Substitutions in a nanobody against a Niabella helix-turn-helix protein

The target is a helix-turn-helix domain-containing protein from Niabella, possibly just one domain of it. The site spans two helical stretches, one largely acidic, the other offering hydrophobic side chains flanked by basic ones. Every structure and binding outcome here is computed, not measured.

Target sequence: MKYFRTQLHLSQRELAAFLGISQSLLSMYEKDLRELPAGASLKLSQLQLQLQQFQRQKPAPDPKRSLHTQKSMLKLEKLLNRQILKAENDAERLGDVLDKMKEQQKQLELKLAFIKRLMEKDGPWPEDMSWMRNTALDARADLDGCDTAQQQPVIYKLLLLKAKLEVARQMQEIVKNNYRENRRRRVCED

Starting nanobody: QVQLQESGGGTVQPGGSLKLSCSAAPESFILLNPVGWFRQAPGQEREFVAGIKWVRRETYYADSVKGRFTISRDNAMNAVYLQMNSVKAEDTAVYYCAASHSGKDVRREGGYSYWGQGTQVTVSS

A model of the two together, with the target as the first chain:
Amino acid sequence: MKYFRTQLHLSQRELAAFLGISQSLLSMYEKDLRELPAGASLKLSQLQLQLQQFQRQKPAPDPKRSLHTQKSMLKLEKLLNRQILKAENDAERLGDVLDKMKEQQKQLELKLAFIKRLMEKDGPWPEDMSWMRNTALDARADLDGCDTAQQQPVIYKLLLLKAKLEVARQMQEIVKNNYRENRRRRVCED
Amino acid sequence: QVQLQESGGGTVQPGGSLKLSCSAAPESFILLNPVGWFRQAPGQEREFVAGIKWVRRETYYADSVKGRFTISRDNAMNAVYLQMNSVKAEDTAVYYCAASHSGKDVRREGGYSYWGQGTQVTVSS
């Protein structure tokens, strides 16, 4: 009884209304506490038989429902295409930023190492030590803007964008497969 | 710093096939885009062979290898491959894997920041 009703997504109220009984009586019947009146019992048995016969006939899908489903799939496909294009553009832009940071870091690290070499005790320009100290200080400050620590947020955003692309492309395949299945069902209709 | 390493080189007969591999460390190819293959024959300039911008699902080939070579990426294996089919004597060269984070100019050496050591491919009967 409860299996039959829930199989069709029917509330106790809906089924009781069809059977011409109170919801309370139907509830007690489902708990094995009361019997249904003969008229309601017969109507219920007839409804169950009609459902069984209907399920054996493999009914054709609702044409309005199939068209609605296709329109929804097309809307999702359009949204996915837009999100993929934006994510592709953003990933290339951030890759460019990351390359520039890595190149700048390489240059500044070479500059700093070279200046430190020139500042050694037997260096060639002892009169230029103020310039060398200031230039090294500036190089260290510039590294704070492009070093490994500053690159990590960019790498994180890149990884997120690449994961988004993977998921969106998988969803595109799911949508394409569902569209082909829905079209096959329509073609087999007749 | 990113280190690229080629493997799979060797000797192959004309008309045969060979598969080159490129690995990357410490970064994976998920961060490296584009990835390309270049080659240099003795006495010649290094030339573009194939490239992949996997973020956009785009592949690029030199006219001399189009239809014979295929570049691909395998996320699970963290590798980029060059499948060489119908090889010719003119394909004899040292093959280099190259990569960067920037998607600019996949066909030119200047578009790549990291390079492998190279692997020899020799086509001989």

Numbering runs sequentially along each chain. In the starting model, the binder's Ile30 and Leu31 (CDR1) cover a target patch of Ile155, Leu158 and Leu159. In CDR2, Val55 and Arg56 meet the target's Glu88, and in CDR3, His101 and Ser102 hydrogen-bond to the target's Asp99. All substitutions are in the binder, each variant being compared with the best design so far, the parent sequence.

Changing valine 55 to asparagine, histidine 101 to lysine and serine 102 to asparagine is predicted to destabilize the complex greatly. No reliable pose emerges. In the parent, His101 lies against the target's Lys102, so a lysine may be repelled there, but the three effects cannot be separated.

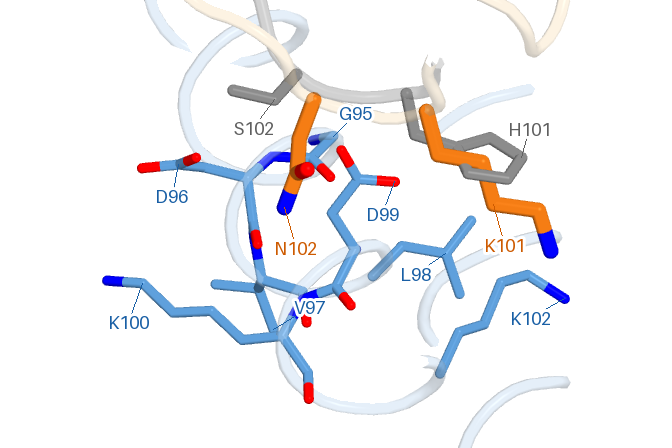
Histidine 101 to lysine and serine 102 to asparagine, laid onto the parent's pose near the target's Asp96, Asp99 and Lys102, with old side chains gray, new ones orange and target residues blue. Here and below, any dashes link polar atoms that lie close in one sampled model; some don't hold up in repeat predictions, and the text doesn't count them.

With serine 102 to proline alone, computed binding goes down, and the binder's placement becomes uncertain. Serine hydrogen-bonds to the target's Asp96 and, through its backbone, to Asp99. Proline has neither a hydroxyl nor a backbone NH, which probably explains the loss.

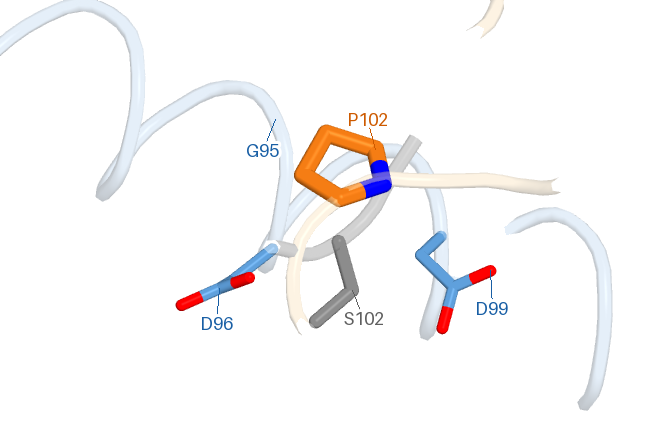
Serine 102 to proline beside the target's Gly95, Asp96 and Asp99.

Arginine 56 to tryptophan leaves predicted affinity about the same. Salt bridges to the target's Glu88 and Glu92 and a hydrogen bond to Asn89 disappear, while the binder shifts and the indole rests against the target's Arg169. New packing may offset the lost polar contacts. The parent stays.

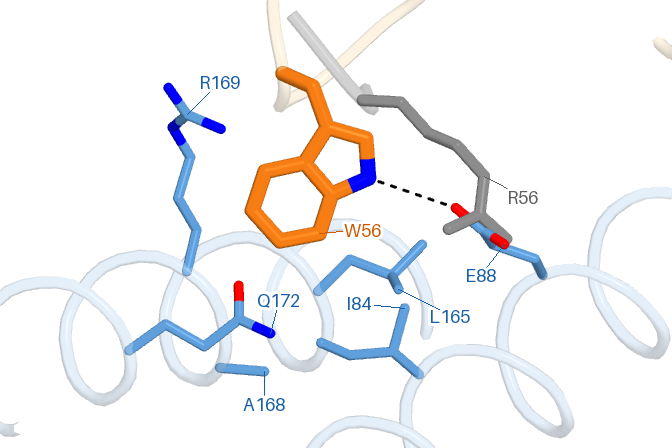
Arginine 56 to tryptophan near the target's Glu88 and Arg169, with the old binder laid onto the new pose.

Combining glutamate 27 to methionine, glycine 103 to serine and arginine 107 to glycine is predicted to boost binding. Position 27 trades a salt bridge with the target's Lys102 for hydrophobic contact with Leu159. The new serine grazes the target's Glu92 and Asp96, and position 107 has no lasting contact before or after. No single substitution can take the credit, and all three enter the parent sequence.

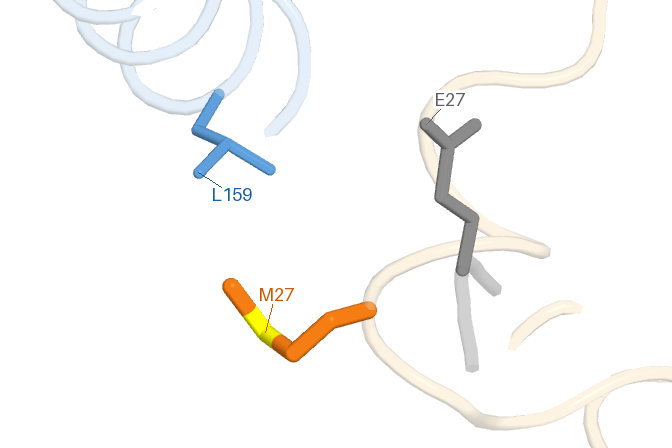
Glutamate 27 to methionine beside the target's Leu159, with the old binder laid onto the new pose.

The variant with leucine 31 to glutamate, arginine 56 to tyrosine and serine 103 to alanine is a much poorer predicted binder. It has no dependable pose. Placing a charge on the hydrophobic patch that Leu31 covers is a plausible cause, though Arg56's salt bridges are removed too.

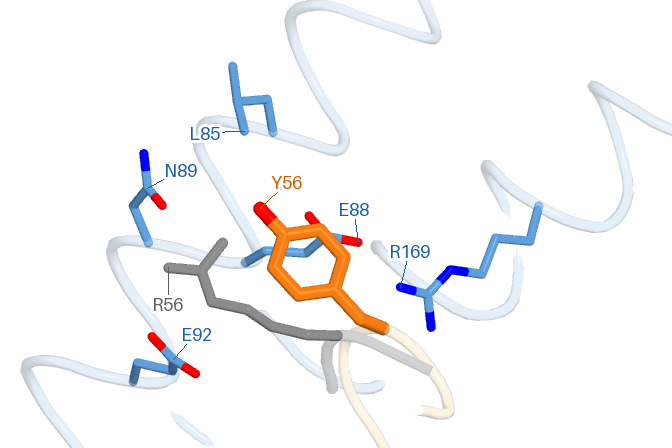
Arginine 56 to tyrosine, laid onto the parent's pose near the target's Glu88, Asn89 and Glu92.

Predicted affinity falls with leucine 31 to valine, asparagine 33 to serine and serine 102 to arginine. The arginine forms salt bridges with the target's Glu92, Asp96 and Asp99, but the pose shifts. The shorter valine keeps only Leu159 of the patch, and the binder's Ile30 leaves Leu159 and Lys162. The added charge pairs apparently do not repay the disturbance to CDR1.

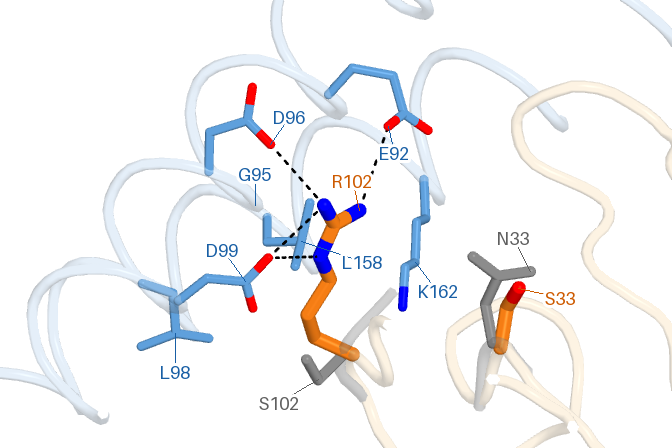
Serine 102 to arginine and asparagine 33 to serine near the target's Glu92, Asp96, Asp99 and Lys162, with the old binder laid onto the new pose.

Valine 55 to isoleucine, arginine 57 to lysine and serine 102 to lysine together are predicted to diminish binding sharply. The model cannot place this binder with confidence. Isoleucine may crowd the space valine fills against the target's Glu88 and Ala91, or lysine may poorly replace serine's short hydrogen bond to Asp96.

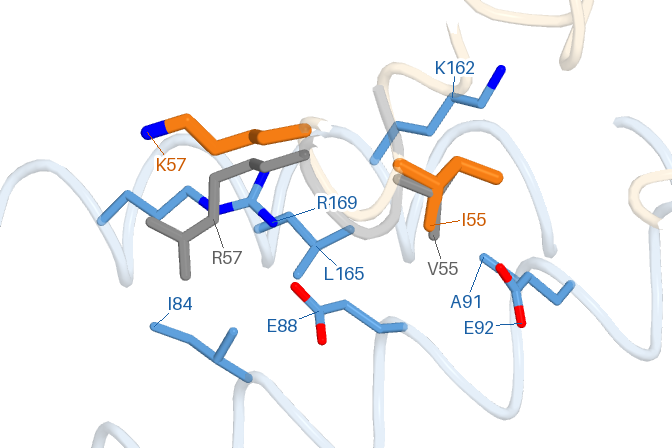
Valine 55 to isoleucine and arginine 57 to lysine near the target's Glu88, Ala91 and Arg169.

Arginine 56 to glutamine sends computed binding far down, leaving no trustworthy pose. Glutamine cannot form salt bridges with the target's Glu88 and Glu92. Since tryptophan was tolerated in the earlier parent, the position may need either positive charge or a large surface to pack elsewhere, and glutamine has neither.

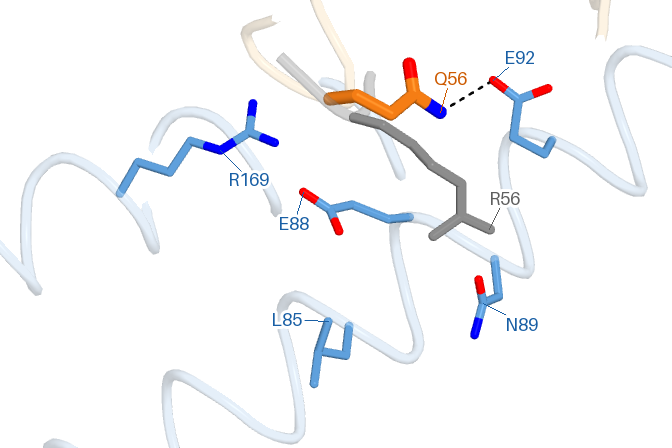
Arginine 56 to glutamine near the target's Glu88, Asn89 and Glu92.

Pairing leucine 31 to isoleucine with serine 100 to glycine gives a poorer predicted binder. Isoleucine still covers all three patch residues, but backbone hydrogen bonds from positions 30 and 31 to the target's Lys162 vanish. Glycine gives up serine's light contact with the target's Asp99 and may loosen CDR3.

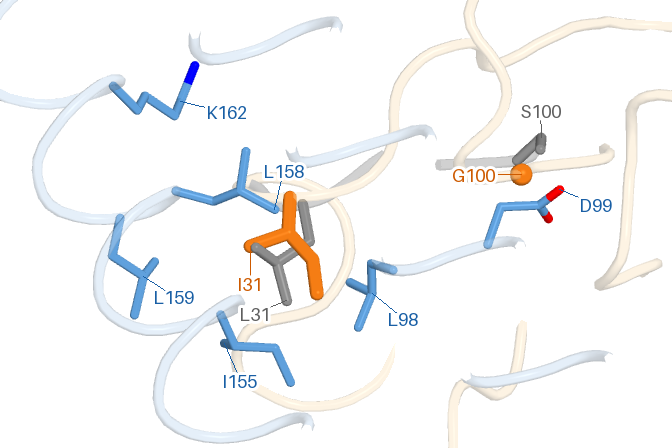
Leucine 31 to isoleucine and serine 100 to glycine, with the target's Asp99, Ile155, Leu158, Leu159 and Lys162.

With leucine 31 to phenylalanine and serine 113 to alanine, predicted affinity falls steeply. The ring reaches only Leu159 of the patch, and the binder's Ile30 moves from the target's Leu159 and Lys162 to Glu166, suggesting that phenylalanine is too bulky. Alanine also loses a faint contact with the target's Asp99.

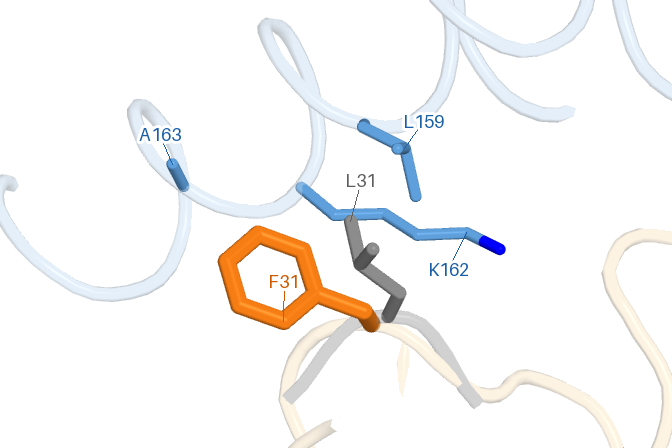
Leucine 31 to phenylalanine near the target's Leu159 and Lys162, with the old binder laid onto the new pose.

Returning methionine 27 to glutamate while changing proline 34 to glycine is predicted to stabilize the complex. Position 27 leaves the target's Leu159, and neither new residue makes a steady contact. The binder's Asn33, however, gains hydrogen bonds to the target's Lys162 and the backbone of Ala91. A flexible glycine next door may let it reach them, though this is not tested alone. Both substitutions carry forward.

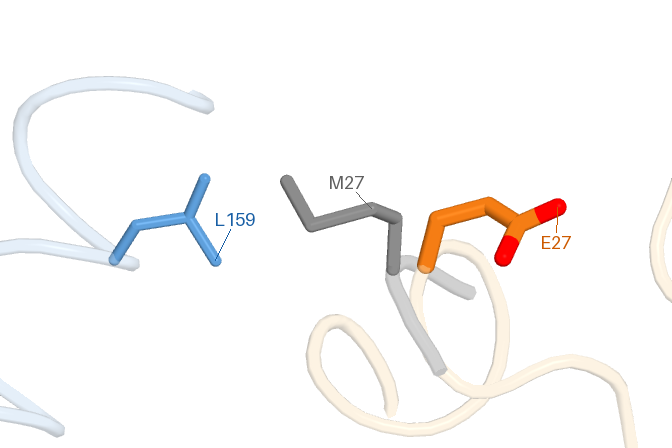
Methionine 27 to glutamate near the target's Leu159.

Computed binding goes up with tryptophan 54 to leucine. The tryptophan only brushes the target's Lys162, and leucine makes no persistent contact, so direct contacts do not explain the gain. Elsewhere, the binder's Ser113 gains a hydrogen bond to the target's Asp99, and its Arg73 is no longer close to the like-charged Arg169. This variant becomes the parent sequence.

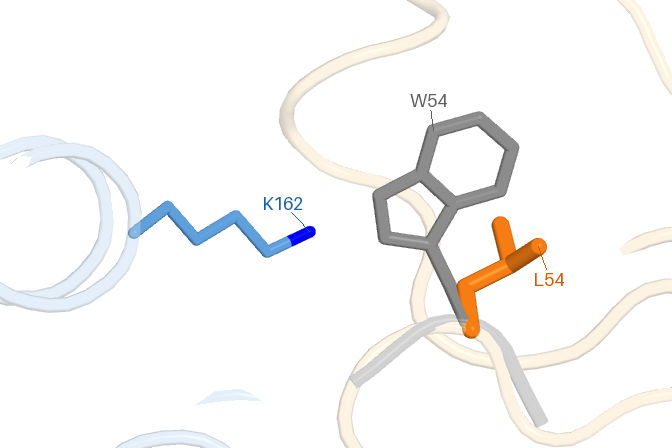
Tryptophan 54 to leucine near the target's Lys162.

Valine 55 to aspartate with histidine 101 to serine is predicted to diminish binding. Aspartate forms a salt bridge with the target's Lys162 but abandons valine's packing on Glu88, Ala91 and Glu92. Serine sits by the target's Gly95 and bonds to Asp99 through its backbone, yet loses histidine's contact with Leu98 and Lys102. The lost packing probably outweighs the new bonds.

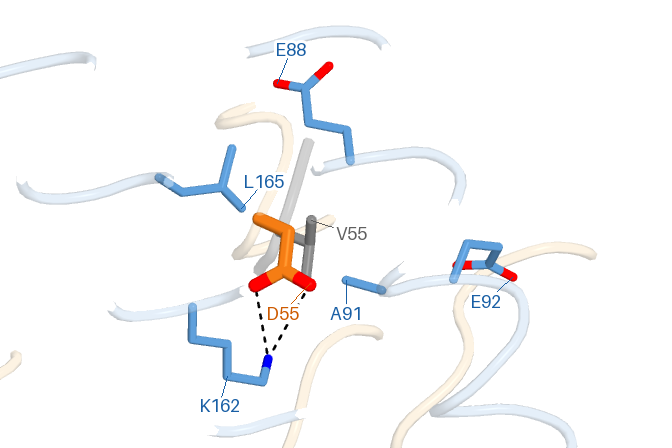
Valine 55 to aspartate among the target's Glu88, Ala91, Glu92, Lys162 and Leu165.

Serine 28 to threonine, asparagine 33 to aspartate and histidine 101 to phenylalanine together lower predicted affinity. Position 28 stays off the interface, and phenylalanine preserves histidine's packing. Aspartate is the likeliest cause, since it loses both of asparagine's hydrogen bonds and puts negative charge near the target's Glu92.

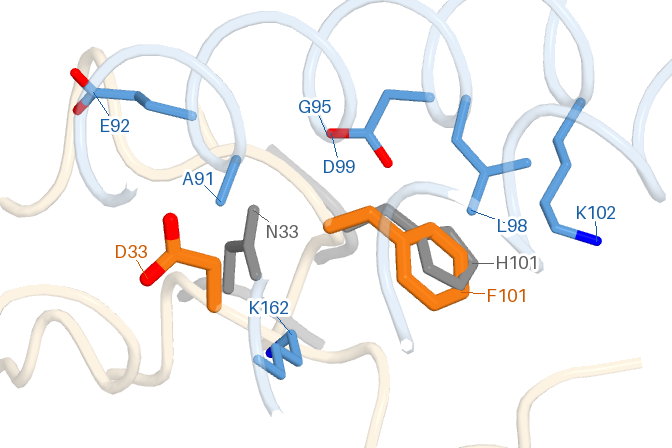
Histidine 101 to phenylalanine and asparagine 33 to aspartate, with the target's Ala91, Glu92, Leu98, Asp99, Lys102 and Lys162.

Leucine 31 to isoleucine on its own leaves computed binding essentially unchanged. The side chain exchanges the target's Ile155 and Leu159 for Leu98 and Leu158, remaining on hydrophobic surface. This hints that serine 100 to glycine caused the earlier pair's loss, although that parent differed. Leucine stays.

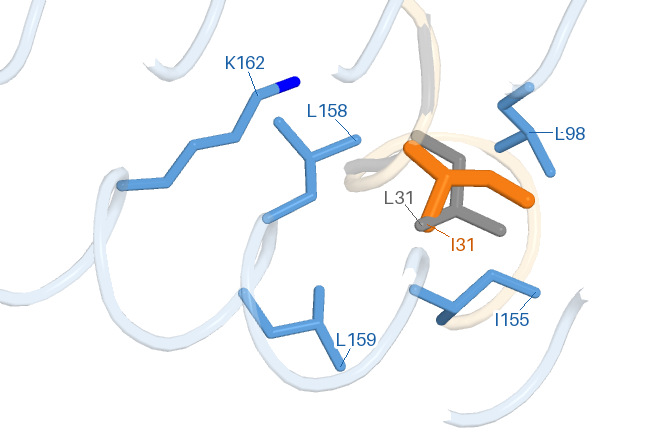
Leucine 31 to isoleucine among the target's Leu98, Ile155, Leu158 and Leu159.

The best design overall carries proline 34 to glycine, tryptophan 54 to leucine, glycine 103 to serine and arginine 107 to glycine. It is a far better predicted binder than the start, with a confidently modelled interface.

Final nanobody: QVQLQESGGGTVQPGGSLKLSCSAAPESFILLNGVGWFRQAPGQEREFVAGIKLVRRETYYADSVKGRFTISRDNAMNAVYLQMNSVKAEDTAVYYCAASHSSKDVGREGGYSYWGQGTQVTVSS

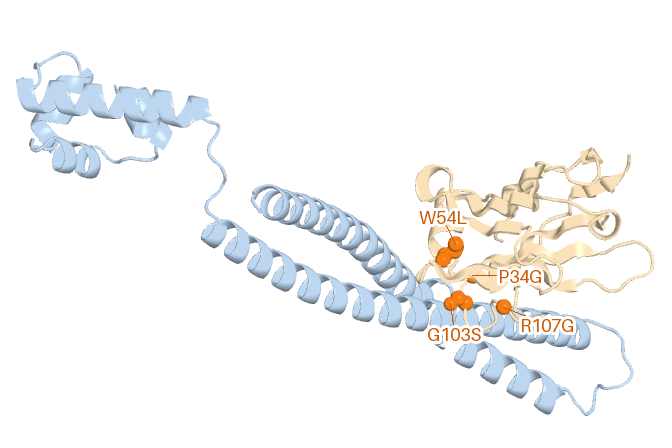
The final complex, with the target pale blue, the binder pale orange and side chains that differ from the start as orange spheres.

Against this target, the predictions favor medium aliphatic side chains at binder positions 30 and 31, covering the target's Ile155 and Leu159 while the CDR1 backbone hydrogen-bonds to Lys162. They favor neutral Asn33, with glycine beside it, linking the two helical stretches. In CDR2 they favor compact Val55 against the target's Ala91, Arg56 by Asn89 and Glu92, and leucine over tryptophan at 54. In CDR3, His101 packs against the target's Leu98 and Lys102, while serines 100, 102, 103 and 113 hydrogen-bond to the target's Glu92, Asp96 and Asp99.

The clearest substitutions to avoid are glutamine at 56 and proline at 102. Combined variants also argue, less firmly, against acidic residues at 31, 33 or 55, valine or phenylalanine at 31, and long basic side chains at 101 or 102. In these models, new salt bridges do not make up for lost packing.